# Shaping a nanobody against a plant glutathione S-transferase

A tryptophan is the most distinctive residue of this site on a glutathione S-transferase from Pentapetalae, a group of flowering plants. Around it lie helices and loops that mix hydrophobic and charged side chains. The binder is a 122-residue nanobody. Every structure and outcome here is computed, with no affinity measurement behind it.

Target sequence: MAESSELIKLIGAWASPYVMRARIALNLKSLDYEFLQETFGSKSQLLLQSNPVYKKIPVLIHNDKPICESLIIVEYIDEVWSSGPPILPSLPYDRAIARFWAAYLDDKWFPNLRMLRAAAGEARNEATRQLAEGLLLLEDAFVKCSKGKALFGGDEIGYLDIAFGSFLGWLRATEKMNEVKLLDEAKTPGLAKWAESFSSHAAVKGLIPDTDKLIEFAKMIAAKMRS

Starting nanobody: QVQLAESGGGLVQAGGSLRLSCAASGRPIFDYELGWFRQAPGKERDFVAGISGLISKTYYADSVKGRFTITRDNYKNTLYLQMDSLKPEDTAVYYCKGLDVEDGDDSGDDVWGQGTLVTVSS

Numbering runs sequentially along each chain and follows no antibody scheme. In the starting model, the binder's CDR1 lies against target R114 and M115, while CDR2 and CDR3 both reach the tryptophan, W170. Each mutant is compared with the baseline, the best design so far.

## 1. D31K, G53P and L54P

Binder D31, in CDR1, forms a salt bridge with target R114. In CDR2, the G53 backbone hydrogen-bonds to target R117, and L54 rests against target W170, A218 and I221. What verdict would you give D31K, G53P and L54P together?

Very unfavourable: predicted binding falls sharply, and no reliable pose emerges. Lysine may repel the arginine, and adjacent prolines may distort CDR2, but the mutations cannot be judged separately.

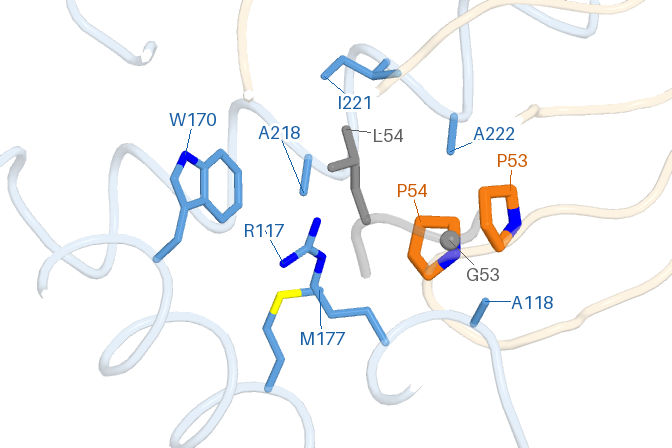
L54P and G53P near target R117, W170 and I221, with old side chains gray, new ones orange and target residues blue. These views use one predicted model apiece and draw its polar contacts as dashes; the text goes by what most predictions agree on, which may be fewer bonds.

## 2. G35R and L54F

Binder G35, in CDR1, only grazes target M225, while L54 occupies its hydrophobic patch. Is binding gained or reduced with G35R and L54F?

Greatly reduced, by prediction, and the model cannot place the binder with confidence. Both mutations add bulk, so crowding at either position is plausible.

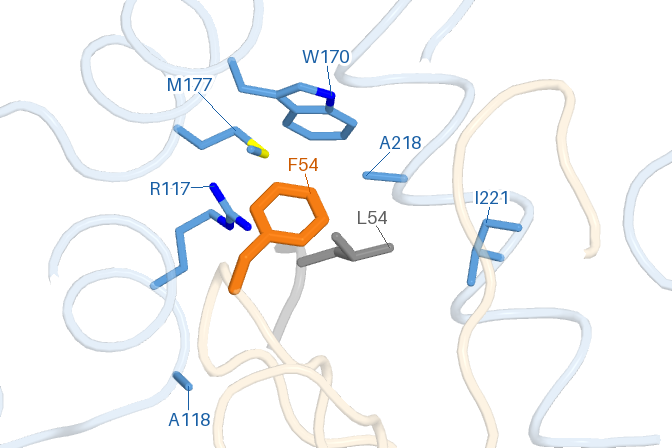
L54F laid onto the baseline pose, near target W170, A218 and I221.

## 3. E33F, L54D and S56Q

Binder E33, in CDR1, leans on target I221, as does L54. In CDR2, S56 hydrogen-bonds to target N178 and the R117 backbone. What is the expected effect of E33F, L54D and S56Q?

They are expected to diminish binding greatly, leaving no trustworthy pose. Aspartate suits a hydrophobic patch poorly, and glutamine may overshoot serine's partners, though neither is tested alone. The starting design remains the baseline.

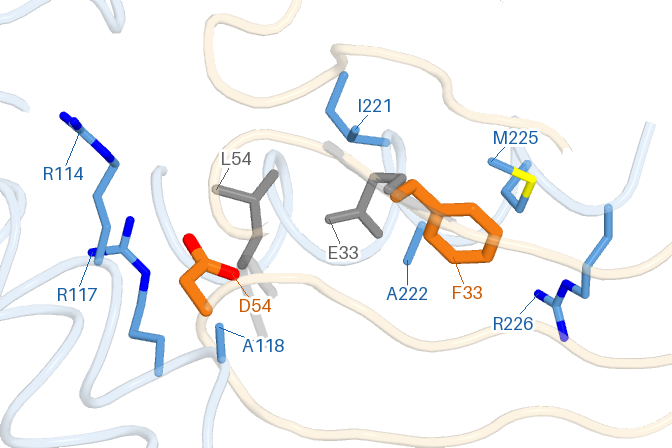
L54D and E33F laid onto the baseline pose, near target R117, I221 and M225.

## 4. G53K

Binder G53 meets target R117 through a backbone hydrogen bond. Would you expect G53K to help the binder engage?

No, it should hinder engagement severely, and the modelled pose is unreliable. This single mutation suggests that a long, positive side chain fits badly near target R114 and R117.

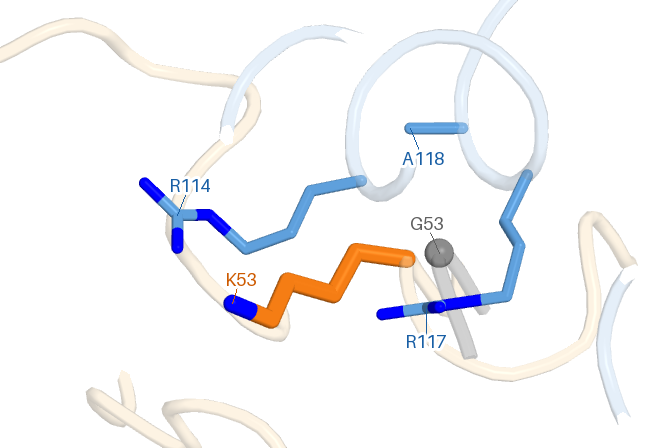
G53K beside target R114, R117 and A118.

## 5. D106P and G108A

In CDR3, binder D106 pairs with target K43, and G108 brushes target F40 and G41. Would you expect D106P and G108A to loosen the binder's hold?

No, they are predicted to tighten it, and this mutant becomes the baseline. P106 nestles against target A13, E38, T39, F40 and F217, with a backbone hydrogen bond to G41. The A108 backbone bonds to target K224. Hydrophobic packing and a stiffer loop may outweigh the lost salt bridge, although the two mutations share the result.

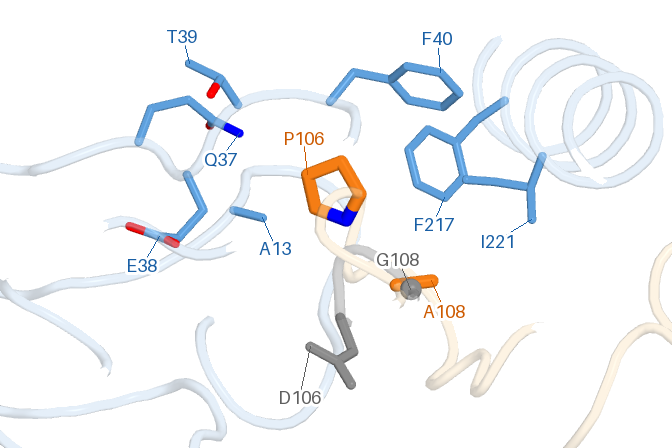
D106P and G108A near target A13, F40 and F217, with the old binder laid onto the new pose.

## 6. G104Y

Binder G104, in CDR3, makes only glancing contact with target A13, A15, S16, W170 and F217. Is G104Y likely to hurt the interaction?

No, it should help a great deal, and it joins the baseline. Y104 settles against target S16, P17, F110 and W170 and hydrogen-bonds to R117. The ring apparently fills a hollow that glycine leaves empty, and tyrosine's polar tip suits the neighbouring arginine.

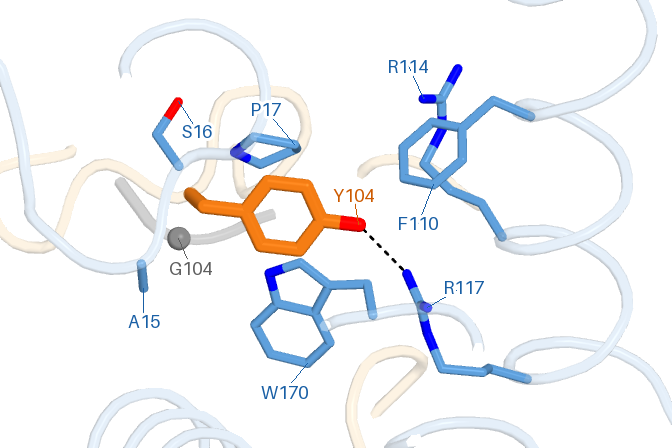
G104Y among target P17, F110, R117 and W170.

## 7. G35N, D105G and S107Y

Binder G35 skims target M225. In CDR3, D105 pairs with target K43 and contacts I57 and the like-charged E38. Binder S107 hydrogen-bonds to target E38 and the K43 backbone. What verdict would you give G35N, D105G and S107Y?

Strongly unfavourable: predicted binding goes down. N35 and G105 make only faint contacts, while Y107 lies against target F40, F217 and I221. That packing probably cannot repay the lost polar bonds, though no mutation is isolated.

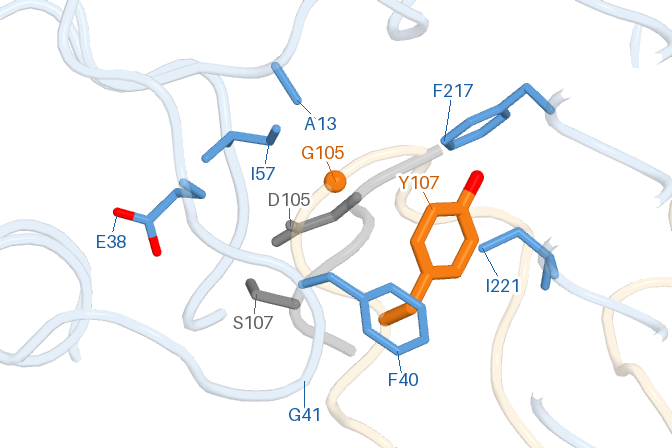
S107Y and D105G near target E38, F40, I57 and F217.

## 8. S56H, G98Q and Y104V

Binder S56 bonds to target R117 and N178, G98 in CDR3 hardly reaches target M225, and Y104 sits by target F110 and W170. Is binding gained or reduced with S56H, G98Q and Y104V?

Heavily reduced in the prediction, with no dependable pose. Valine probably underfills the hollow and cannot make tyrosine's side-chain hydrogen bond. The larger residues at 56 and 98 may also interfere.

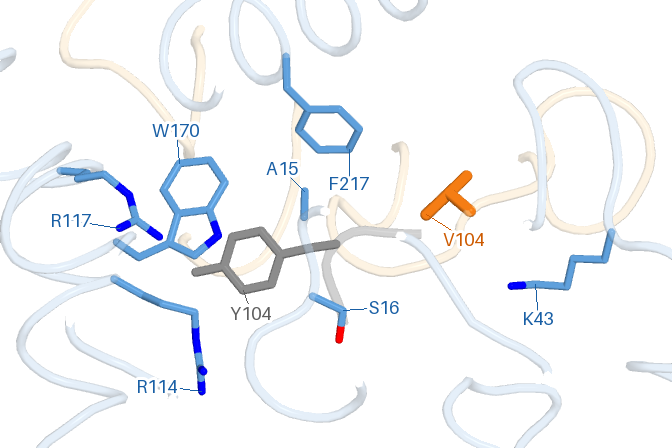
Y104V laid onto the baseline pose, near target S16, R117 and W170.

## 9. G53A, Y59F and K97Y

Binder G53 bonds to target R117, and Y59 in CDR2 lies along target R226. Binder K97, in CDR3, contacts target M225 and hydrogen-bonds to its backbone. What is the expected effect of G53A, Y59F and K97Y?

They are expected to enhance binding, and all three enter the baseline. A53 touches target A118, F59 stays on R226, and Y97 stays on M225 without the hydrogen bond. A methyl group seems to fit at 53 where lysine does not, and an aromatic ring is a natural partner for methionine. Which mutation matters most is unresolved.

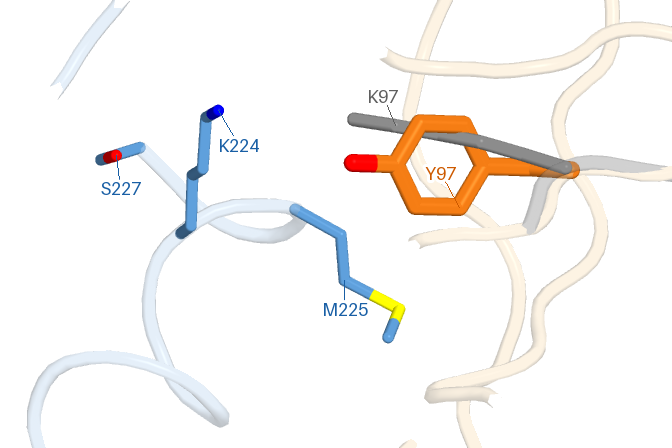
K97Y beside target K224, M225 and S227.

## 10. D103T

Binder D103, in CDR3, now rests on target Y18. Would you expect D103T to help the binder engage?

No, predicted engagement is about the same, so the baseline keeps D103. T103 retains the Y18 contact and gains a backbone hydrogen bond to target S16, but binder D100 loses its salt bridge with target K56. These changes may cancel.

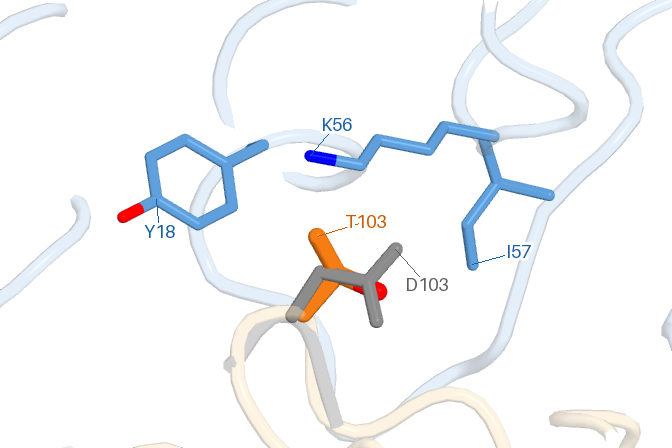
D103T near target Y18, K56 and I57.

## 11. P106D

Binder P106 is tucked against target A13, T39, F40 and F217. Would you expect P106D to loosen the hold?

Yes, the modelled hold loosens greatly. D106 touches target K43 but sits near the negative E38, and the hydrophobic contacts disappear. Because A108 is still present, this reversal shows that the proline itself matters in this baseline.

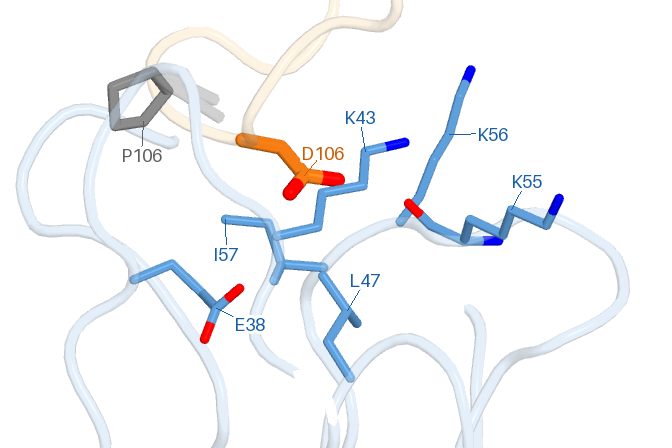
P106D near target E38 and K43, with the old binder laid onto the new pose.

## 12. F30I and Y104G

Binder F30, in CDR1, covers target R114 and M115. Binder Y104 contacts target A15, P17, F110, R117 and W170. Are F30I and Y104G likely to hurt the interaction?

Yes, they are predicted to hurt it badly. I30 contacts target M115 and A118, while G104 scarcely touches the hollow. Binder D103 gains salt bridges with target R114 and R117, apparently too little to compensate.

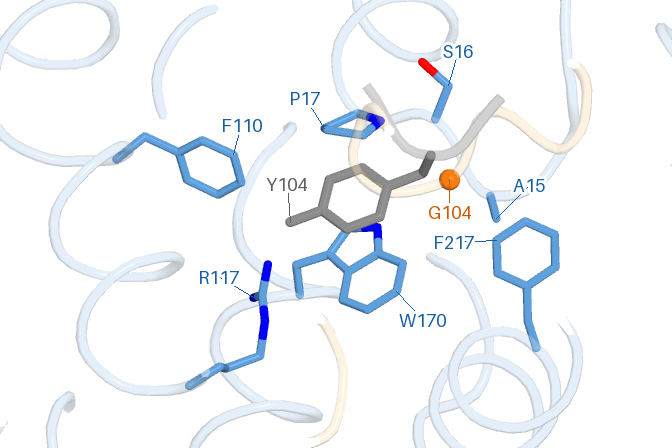
Y104G among target P17, F110, R117 and W170.

## 13. Y97K and Y104G

Binder Y97 lies on target M225, and Y104 fills the hollow beside target W170. What verdict would you give Y97K with Y104G?

Very unfavourable: computed binding drops steeply. K97 recovers its hydrogen bond to the target M225 backbone, but G104 leaves the hollow nearly empty. The missing ring at 104, shared with mutant 12, is the likelier cause.

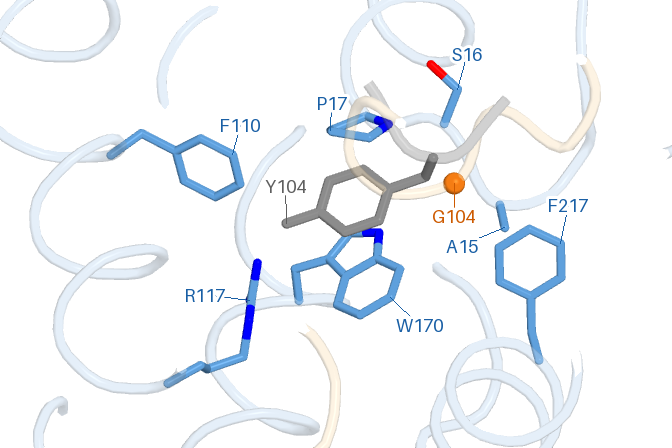
Y104G near target A15, F110, W170 and F217.

## 14. Y104G

Binder Y104 packs between target P17, F110 and W170 and hydrogen-bonds to R117. Is binding gained or reduced with Y104G alone?

Sharply reduced, by prediction. G104 offers only slight contact, and although binder D103 picks up target F110, R117 and W170, it seems a poor substitute. Losing this tyrosine is enough to account for mutants 12 and 13, so the effects of F30I and Y97K remain unknown.

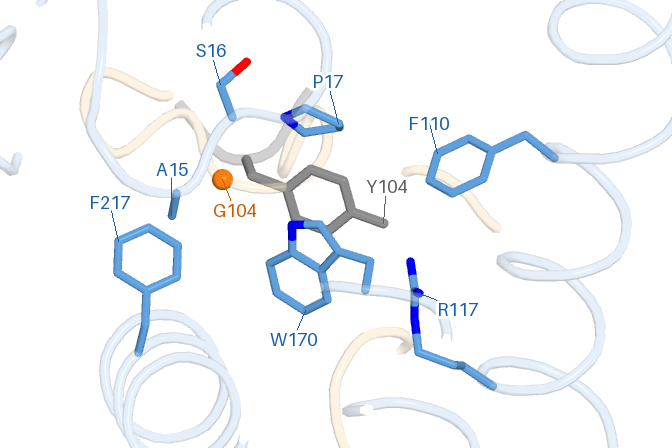
Y104G beside target S16, P17, R117 and W170.

## What the predictions favor

The best design is mutant 9, which carries G53A, Y59F, K97Y, G104Y, D106P and G108A. It has a confidently modelled interface and is predicted to bind far better than the start.

Final nanobody: QVQLAESGGGLVQAGGSLRLSCAASGRPIFDYELGWFRQAPGKERDFVAGISALISKTFYADSVKGRFTITRDNYKNTLYLQMDSLKPEDTAVYYCYGLDVEDYDPSADDVWGQGTLVTVSS

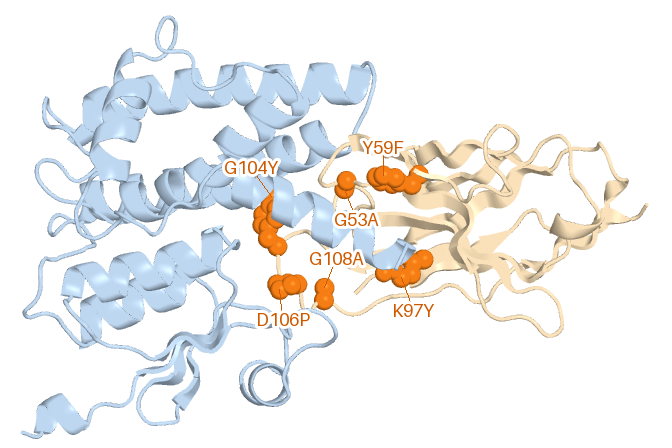
The final complex, with the target pale blue, the binder pale orange and the side chains that differ from the start as orange spheres.

The predictions most clearly favor two CDR3 residues: tyrosine at 104, filling the hollow by target P17, F110 and W170 while bonding to R117, and proline at 106, against target F40 and F217. They argue against glycine at 104 and aspartate at 106. Position 103 accepts aspartate or threonine.

In CDR2, they favor a small residue at 53 and disfavor lysine there. Evidence from combined mutations is weaker, but it supports keeping binder L54 against target A218 and I221, S56 by target N178, and D105 and S107 by target K43. It also supports aromatic rings at binder 59 and 97, facing target R226 and M225, and cautions against enlarging binder G35. Overall, the models favor filling this target's hydrophobic hollows while preserving the polar bonds around them.